Student: Let me start with a phenylalanine that sits on a helix of the bacterial protein ClpS, the adapter that hands certain proteins to the Clp protease. It is an oily ring with a histidine on one side and a lysine on the other. The binder is a nanobody, which reaches its target mainly through three loops, CDR1, CDR2 and CDR3. Here are the two sequences, each numbered straight along its chain.
Target, ClpS: MFTVMMHNDDYTTMEFVVEALITVFHKSPTEANRIMLHIHFKGSGMCGIYPYEVAETKVSKVREMSRKEGFPLRCSLEHA
Starting nanobody: EVQLVESGGGLVQPGGSLRLSCTTSTSLSSALYMGWYRQAPGKQRELVASIIFDRGTNYADSMKGRFTISRDNARNTVFLEMNNLTTEDTAVYYCNAVYDNDDDDLDDYWGQGTQVTVSS

Modelled complex:
């Protein structure tokens, strides 16, 4: 199982982060907002824990969404 | 422990207005985030409006132009002014506050909620 981490940067909007957490990671609106605040104020936040291939697919989807909008949002995988 | 107390809810006719208040038991000026959420029966709790310490105010798209969030740091109170209300605004409204935690985490607090009912 792998933890997906999302990392703060100076360019990605808070609205985009929340949208990604809801649509890709299936967070409730309140949970997505809390994770976004953790990313903003603490530098990173946990998006979820998945088997490797699922985690990699979700990271790839966020990367594609970010590229389309021109944001440098970064996700990483950590062994859980 | 931080306590949040909402007030100002009630019954109002469509097109009416209400002002909700959320009073905190500790300094509002030290909060990283203050937010208003709402939850209608059978639905998920959704963001209405927020104030973020270093970013200012934010509103859900459906509330823009009708709702205004503000704060009075001297009274430790956050307000939500709601205008042109419709039956779709009927919900329990919750105040949320987020504070910094020294352990590389955040402390979040919720009020008990105040009912807003928009009905003819």
């Amino acid at each position: 199982m792998f933890t997906v981490m999302m990392h703060n940067d100076d360019y990605t909007t808070m609205e985009f982060v929340v949208e990604a957490l809801i649509t890709v990671f299936h967070k409730s609106p309140t949970e997505a907002n809390r994770i976004m605040l953790h990313i903003h104020f603490k530098g990173s936040g946990m998006c979820g824990i998945y088997p490797y291939e699922v985690a990699e697919t979700k990271v790839s989807k966020v990367r594609e969404m970010s590229r389309k909008e021109g944001f440098p949002l970064r996700c990483s995988l950590e062994h859980a | 422990e931080v306590q949040l107390v909402e007030s100002g809810g009630g019954l109002v006719q469509p097109g009416g207005s209400l002002r909700l208040s959320c009073t905190t038991s500790t300094s509002l000026s030290s909060a990283l985030y203050m937010g208003w959420y709402r939850q209608a029966p059978g639905k998920q709790r959704e963001l209405v409006a927020s104030i973020i310490f270093d970013r200012g105010t934010n509103y859900a798209d459906s509330m823009k132009g009708r709702f205004t969030i503000s704060r009075d740091n001297a009274r430790n109170t956050v307000f939500l002014e709601m205008n042109n209300l419709t039956t779709e605004d009927t919900a329990v409204y919750y105040c949320n506050a987020v504070y910094d935690n020294d352990d590389d985490d955040l402390d979040d607090y919720w009020g008990q909620g105040t009912q807003v009912t928009v009905s003819s």

Tutor: That phenylalanine is Phe41 of the target, between His40 and Lys42. Around it lie the oily Met14 and Leu37, the polar Asn33 and His38, the basic Arg34 and the acidic Glu15. Both the structures and the binding effects we discuss are computed; they are plausible, but nothing here has been measured. I call the best design so far the parent, and each trial is compared with it.

Student: Begin in CDR3, with Asp100Glu + Asn101Ser + Asp105Arg. One keeps its acid, one shrinks, and one turns from negative to positive. What happens?

Tutor: The trial ranks worse, so the parent stays. Glu100 keeps the salt bridge that Asp100 makes with the target's Lys42. Ser101 loses a backbone hydrogen bond to Lys42, and Arg105 loses the hydrogen bond Asp105 makes to His38. Asp104 picks up a salt bridge with Lys42, without rescuing the prediction. A likely factor is the new positive charge at 105, close to a lysine.

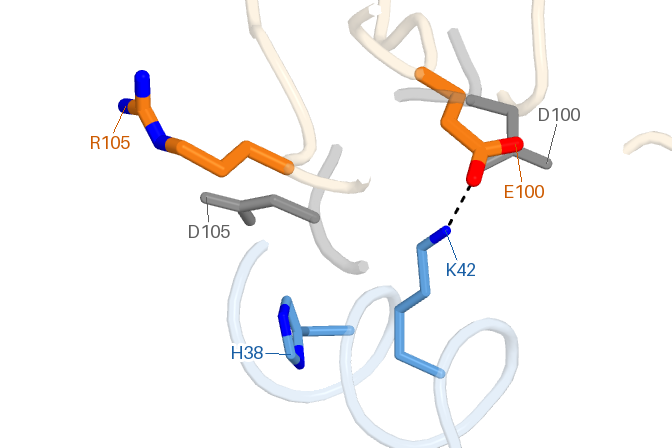
Asp100Glu and Asp105Arg near the target's His38 and Lys42, with the old side chains in gray, the new ones in orange and the target's residues in blue. In every panel, a dashed line is a polar contact in that particular model; the text follows the consensus of the predictions, so the two can differ.

Student: Next, Tyr33Lys in CDR1, Arg55Val in CDR2 and Asp102Glu in CDR3, all together.

Tutor: This combination is predicted to diminish binding, and none of it is kept. Tyr33 lies against the target's Leu37 and hydrogen-bonds to Asn33; Lys33 keeps only the Leu37 contact. Val55 still touches Met14, as Arg55 does, and residue 102 has no lasting contact either way. Elsewhere, hydrogen bonds from Tyr37 to Asn33 and from Asp105 to His38 disappear. Lysine's charge is probably a poor match for oily Leu37.

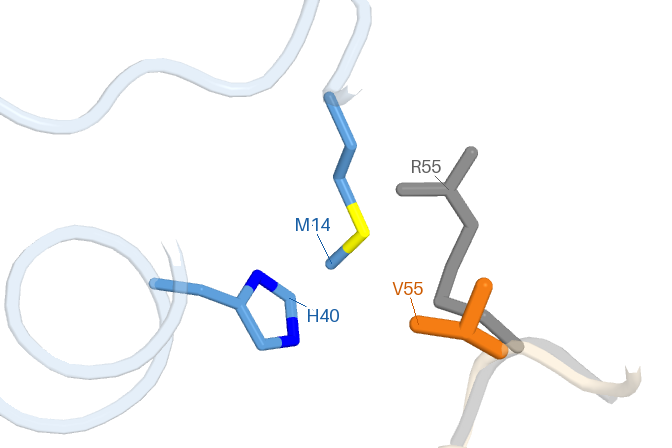
Arg55Val, with Met14 and His40 of the target drawn.

Student: Stay at position 33, but try Tyr33Phe, with Asn58Lys in CDR2 and Asp108Glu in CDR3.

Tutor: It comes out ahead in the prediction, so all three mutations carry forward into a new parent. Phe33 gives up the hydrogen bond to the target's Asn33 but rests against both Asn33 and Leu37. Lys58 forms a salt bridge with Glu15, which Asn58 only grazes. Glu108 stays against Arg34, although the model no longer shows the salt bridge made by Asp108. The new pairing of opposite charges at Glu15 is the clearest gain, but the trial cannot divide the credit.

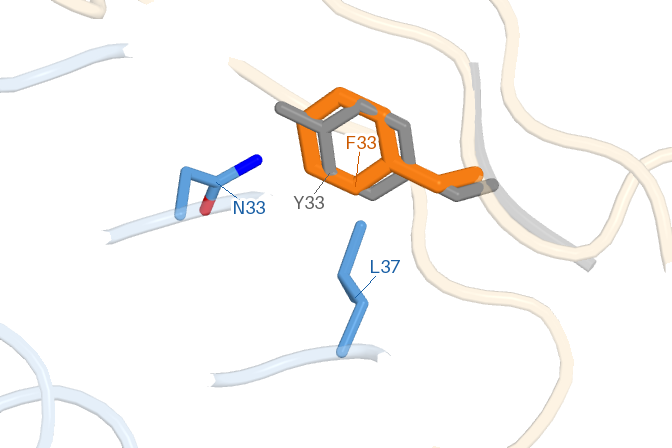
Tyr33Phe, with Asn33 and Leu37 of the target drawn.

Student: From that parent, take Asp54Gln in CDR2 with Asp104Glu + Asp105Glu in CDR3. Two acids get longer and one loses its charge.

Tutor: The result ranks worse, and the parent is unchanged. Asp54 hydrogen-bonds to the target's His40 and also touches Phe41; Gln54 has no steady contact with either. Glu104 keeps the backbone hydrogen bond to His38, and Glu105 brushes His38 and Lys42 much as Asp105 does. The loss at 54 is therefore the likeliest reason, though the three mutations are not separated.

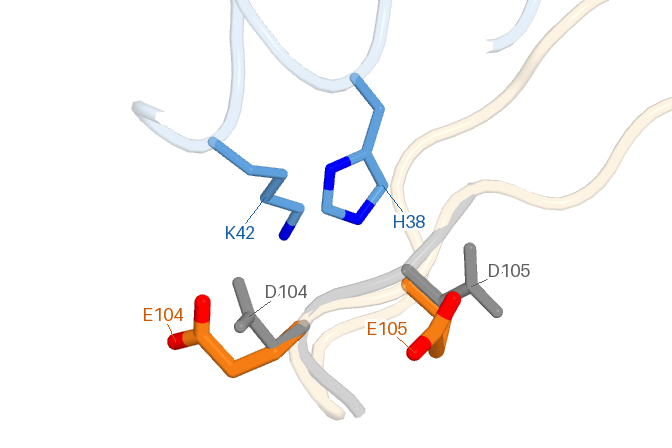
Asp104Glu and Asp105Glu, with His38 and Lys42 of the target drawn.

Student: What about Phe33Ala + Asn101Thr + Glu108Arg?

Tutor: Predicted binding falls a long way, and the parent stands. The modelling does not settle on a trustworthy placement, so there are no new contacts to compare. In the parent, Phe33 covers the target's Asn33 and Leu37, the backbone of Asn101 bonds to Lys42, and Glu108 lies against Arg34. Putting Arg108 there sets two positive charges face to face, which may well contribute.

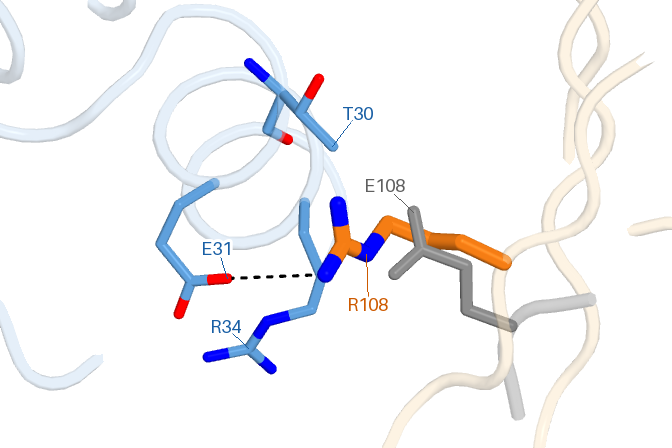
Glu108Arg, with Thr30, Glu31 and Arg34 of the target drawn.

Student: Now Phe33Val + Leu106Trp + Glu108Arg. Valine is bigger than alanine, and tryptophan adds surface.

Tutor: This trial, too, falls far behind in the prediction, and nothing is kept. Again the binder has no reliable position. Leu106 normally nestles among the target's Leu37, His38 and Lys42, and whether Trp106 could do so is left open. Arg108 would again meet Arg34 with like charge. That fits both trials, but position 33 is also cut down in both, so neither change can be blamed alone.

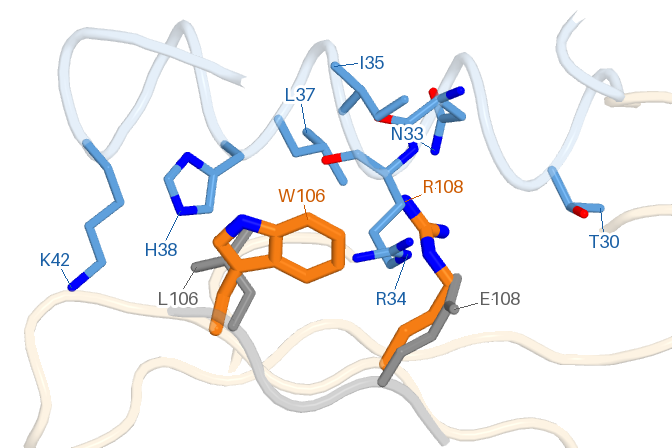
Leu106Trp and Glu108Arg laid onto the parent's pose, with Thr30, Asn33, Arg34, Ile35, Leu37, His38 and Lys42 of the target drawn.

Student: Suppose CDR3 takes Asn101Gln + Asp104Glu + Leu106Glu.

Tutor: The trial ranks far worse, leaving the parent in place. The model gives no dependable complex. What is at stake is the backbone hydrogen bonds of Asn101 to the target's Lys42 and of Asp104 to His38, plus the oily contact of Leu106. Glu106 would bring a charge up against Leu37, a plausible cause even with Lys42 nearby.

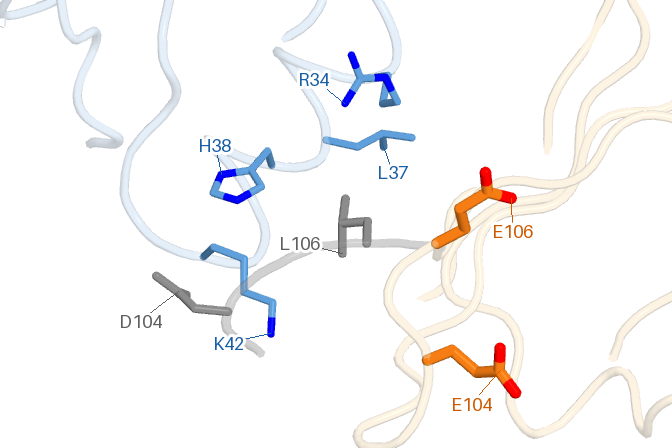
Asp104Glu and Leu106Glu laid onto the parent's pose, with Arg34, Leu37, His38 and Lys42 of the target drawn.

Student: Then Arg55Asn + Asp100His + Glu108Asn, which removes three charged side chains at once?

Tutor: Binding is predicted to diminish strongly, and the parent holds. Once more, the complex is not placed with any confidence. In the parent, Arg55 touches the target's Met14, Asp100 forms a salt bridge with Lys42, and Glu108 sits on Arg34. The probable problem is that two basic target residues lose their acidic partners, though Arg55Asn could matter as well.

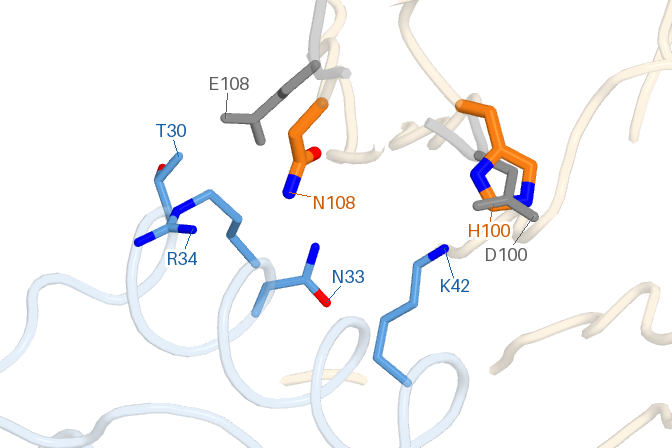
Asp100His and Glu108Asn, with Thr30, Asn33, Arg34 and Lys42 of the target drawn.

Student: Let me ask about Ile52Asp in CDR2, with Val98Asn + Glu108Tyr in CDR3.

Tutor: It comes out far behind, so the parent remains. The predicted complex is too uncertain to read contacts from. Ile52 belongs against the target's Met14 and Phe41, Val98 against Leu37, and Glu108 against Arg34. An acid at 52 would face two oily side chains, which is a reasonable suspect among the three.

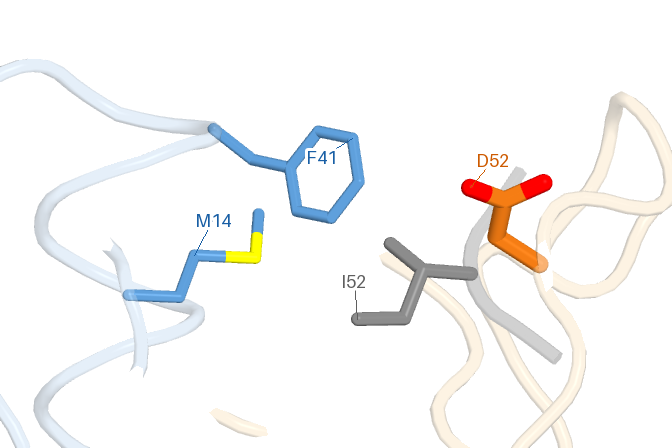
Ile52Asp laid onto the parent's pose, with Met14 and Phe41 of the target drawn.

Student: And Lys58His + Asn101Tyr + Glu108Trp?

Tutor: The prediction drops sharply here as well, and the parent does not change. This time the contacts can be read. His58 only skims the target's Glu15, where Lys58 makes a salt bridge. Tyr101 has no steady contact, while Trp108 covers Arg34 and Leu37. New backbone hydrogen bonds from Asp102 and Asp103 reach Lys42, but Phe33 leaves Asn33, Arg45 leaves Thr30 and Asp54 leaves Phe41. Losing the charge pair at Glu15 may be part of it.

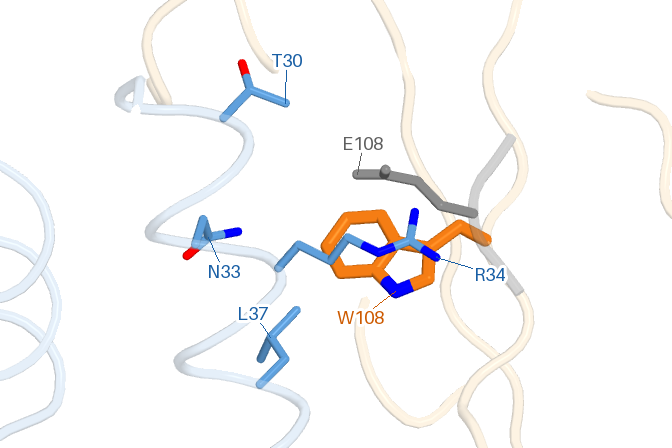
Glu108Trp, with Thr30, Asn33, Arg34 and Leu37 of the target drawn.

Student: Try Phe33Tyr + Met34Val + Glu108Asp. Two of these bring back residues from the starting design.

Tutor: The trial ranks worse than the parent, which is retained. Yet Tyr33 regains its hydrogen bond to the target's Asn33 and still rests on Leu37, and Asp108 makes a salt bridge with Arg34. Residue 34 of the binder has no steady contact before or after. The contacts do not explain this result; if anything, they look richer.

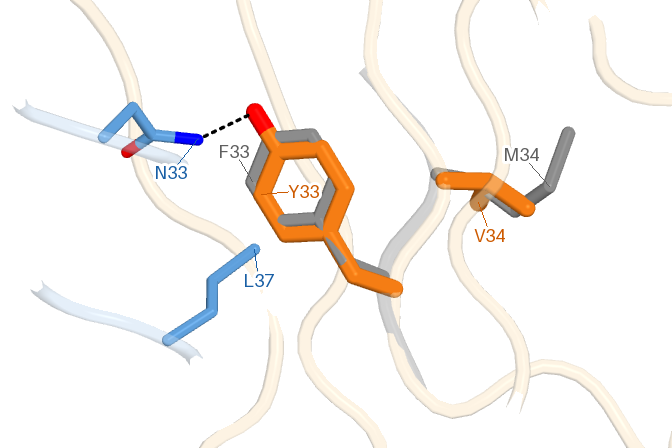
Phe33Tyr and Met34Val, with Asn33 and Leu37 of the target drawn.

Student: Consider one mutation per loop: Leu32Asn, Ile52Thr and Asp104Pro.

Tutor: Together they rank far worse, and the parent is kept. No believable arrangement of the complex emerges. In the parent, Leu32 and Ile52 both lie on the target's Phe41, Ile52 also meets Met14, and the backbone of Asp104 bonds to His38. Swapping two oily side chains for polar ones beside Phe41 probably hurts, though Asp104Pro may matter too.

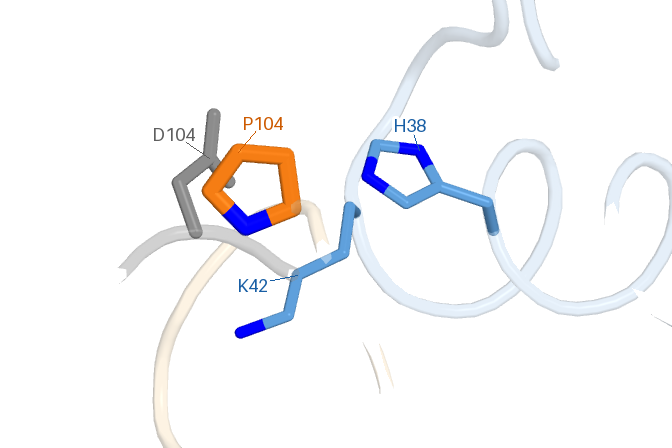
Asp104Pro laid onto the parent's pose, with His38 and Lys42 of the target drawn.

Student: Position 32 again, now as Leu32Tyr, with Phe53Ile in CDR2 and Asp107Leu in CDR3.

Tutor: This set is predicted to boost binding, and all three mutations join the parent. Tyr32 and Ile53 both rest on the target's Phe41, just as Leu32 and Phe53 do, and residue 107 has no lasting contact in either version. The backbone hydrogen bond from Asn101 to Lys42 is even lost. So the contacts do not show where the gain comes from.

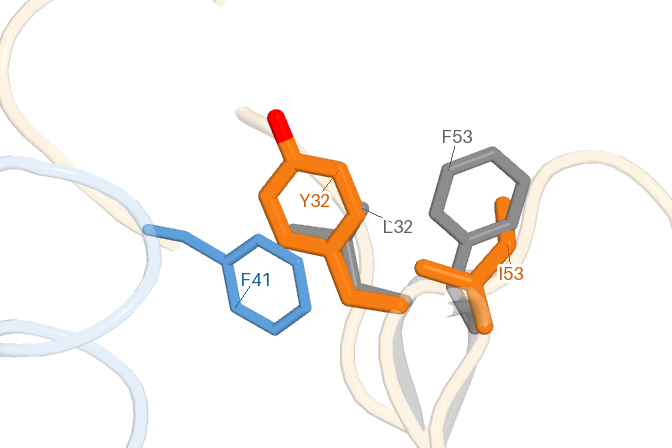
Leu32Tyr and Phe53Ile, with Phe41 of the target drawn.

Student: Does the ring at 32 matter? Take Tyr32Leu + Asn101Tyr + Asp105Ser.

Tutor: The trial ranks level with the parent, which stays as it is. Leu32 still covers the target's Phe41. Asn101 now only grazes Lys42, and Tyr101 has no steady contact there. Ser105 brushes His38 and Lys42 as Asp105 does. Little is lost at any of the three positions, which fits the flat result. An advantage of tyrosine over leucine at 32 is therefore unproven.

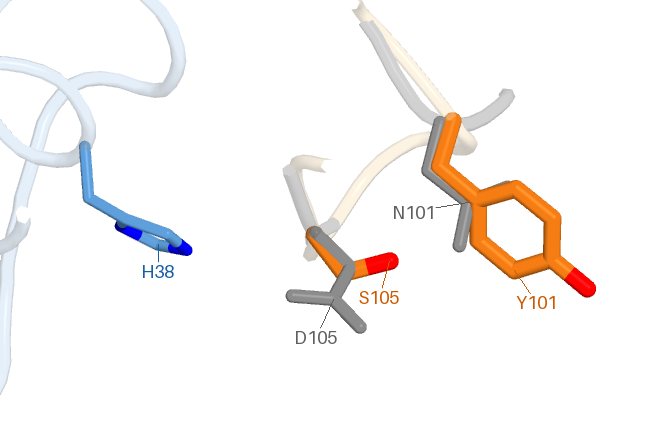
Asn101Tyr and Asp105Ser, with His38 of the target drawn.

Student: Go smaller at 32, then: Tyr32Ser + Ile53Tyr + Arg55Val.

Tutor: It comes out behind, and the parent is unaltered. Ser32 still reaches the target's Phe41, but Tyr53 barely meets it, and Asp54 loses its contact there. Val55 keeps touching Met14. Weaker cover over Phe41 is the likely reason, serine being small and polar.

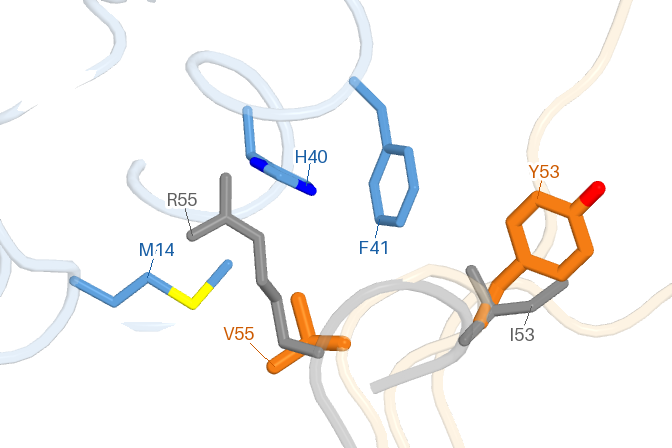
Ile53Tyr and Arg55Val, with Met14, His40 and Phe41 of the target drawn.

Student: What do the acids do under Asp54Glu + Asp100Ser + Asp104Arg?

Tutor: Predicted binding is much weaker, so the parent stays. The binder's placement is again unreliable. In the parent, Asp54 hydrogen-bonds to the target's His40, Asp100 makes a salt bridge with Lys42, and the backbone of Asp104 bonds to His38. Ser100 cannot supply the negative charge that Lys42 pairs with, one plausible cause among three mutations.

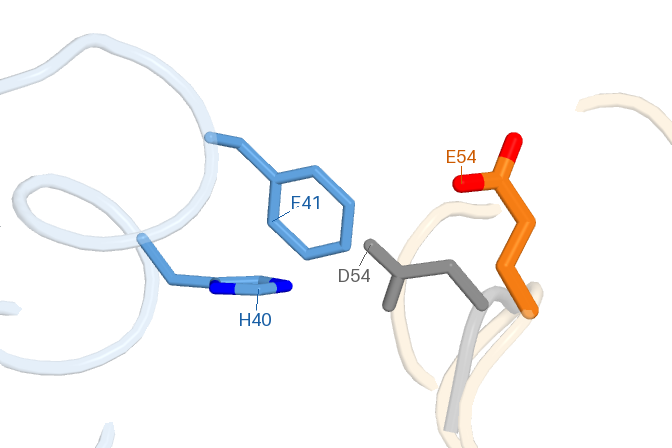
Asp54Glu laid onto the parent's pose, with His40 and Phe41 of the target drawn.

Student: Now Tyr32Leu + Phe33His + Lys58Ser.

Tutor: The trial ranks far worse, and the parent is untouched. Leu32 stays on the target's Phe41. His33 keeps Leu37 but loses Asn33, and Ser58 has no steady contact where Lys58 pairs with Glu15. Ile52 gains Leu37 and Arg55 gains His40, without making up the difference. Since Tyr32Leu sits in a trial that came out level, suspicion falls on the other two, perhaps chiefly the lost charge pair.

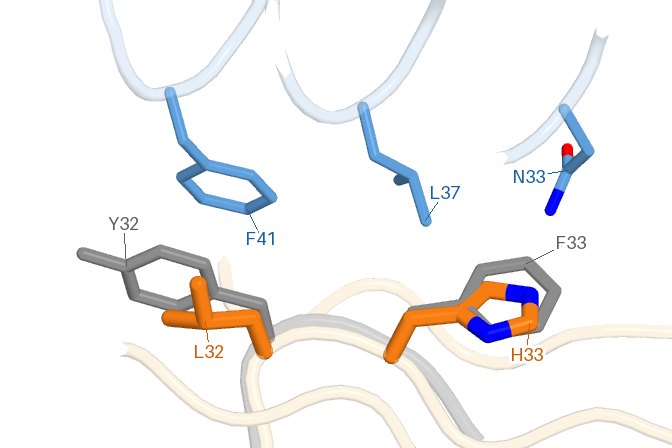
Tyr32Leu and Phe33His, with Asn33, Leu37 and Phe41 of the target drawn.

Student: And Asp54Met + Val98Leu + Asp104Gln?

Tutor: This one falls far behind too, and the parent remains. Met54 has no steady contact, whereas Asp54 hydrogen-bonds to the target's His40 and touches Phe41. Leu98 still lies on Leu37, and Gln104 keeps its backbone hydrogen bond to His38. The clearest loss is at 54, where an oily side chain cannot replace the acid's bond to His40.

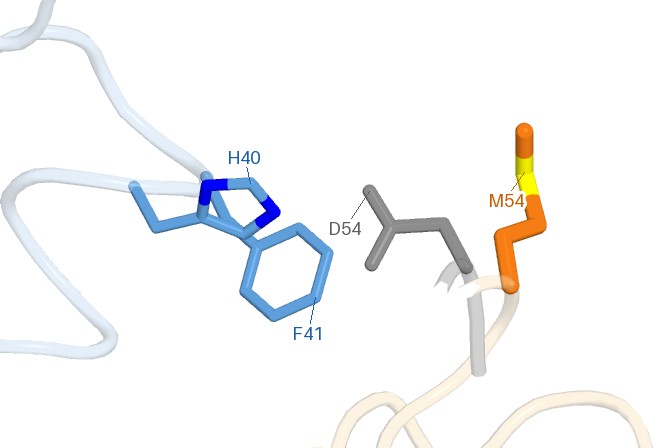
Asp54Met, with His40 and Phe41 of the target drawn.

Student: So which design is best overall, and how does it differ from the start?

Tutor: It is the parent formed by Leu32Tyr + Phe53Ile + Asp107Leu, added to Tyr33Phe + Asn58Lys + Asp108Glu. It ranks far better than the starting design, with moderate confidence in its modelled interface.
Final nanobody: EVQLVESGGGLVQPGGSLRLSCTTSTSLSSAYFMGWYRQAPGKQRELVASIIIDRGTKYADSMKGRFTISRDNARNTVFLEMNNLTTEDTAVYYCNAVYDNDDDDLLEYWGQGTQVTVSS

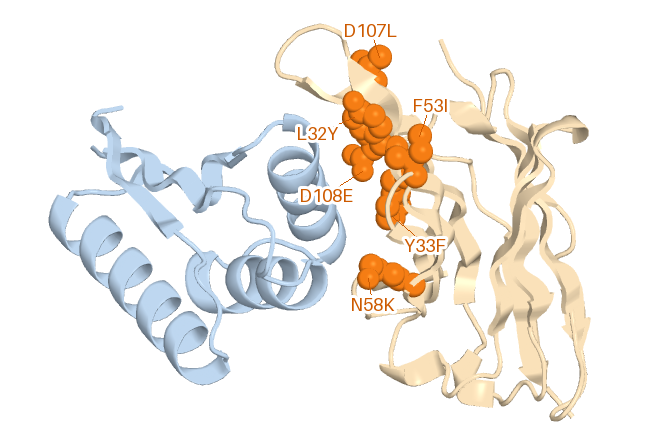
The whole final complex, with the target in pale blue, the binder in pale orange and the side chains that differ from the start as orange spheres.

Student: What does this target want from a binder?

Tutor: The predictions favor oily cover at the center and acids around it. Ile52, Val98 and Leu106 meet Met14, Phe41, Leu37 and their neighbors, and every trial that changes one of them ranks far worse. Phe33 suits Leu37 and Asn33; alanine, valine, tyrosine and histidine all come out behind, always in company. Over Phe41, tyrosine or leucine serves at 32, while asparagine and serine appear in losing trials. Isoleucine at 53 belongs to the best design.

For charge, the predictions favor aspartate at 54 for His40 and at 100 for Lys42, glutamate at 108 for Arg34, and lysine at 58 for Glu15. Asp104 is also best left alone, although its bond to His38 comes from the backbone. Arg55 looks worth keeping, for reasons the contacts do not show. Positions 101 and 105 seem more forgiving, since tyrosine and serine there come out level in one trial.

What to avoid is positive charge facing Arg34 or Lys42, polar or charged side chains against the oily patch, and loss of the partner for Glu15. Because the mutations always come in groups, each of these lessons is a lead to test singly, not a settled rule.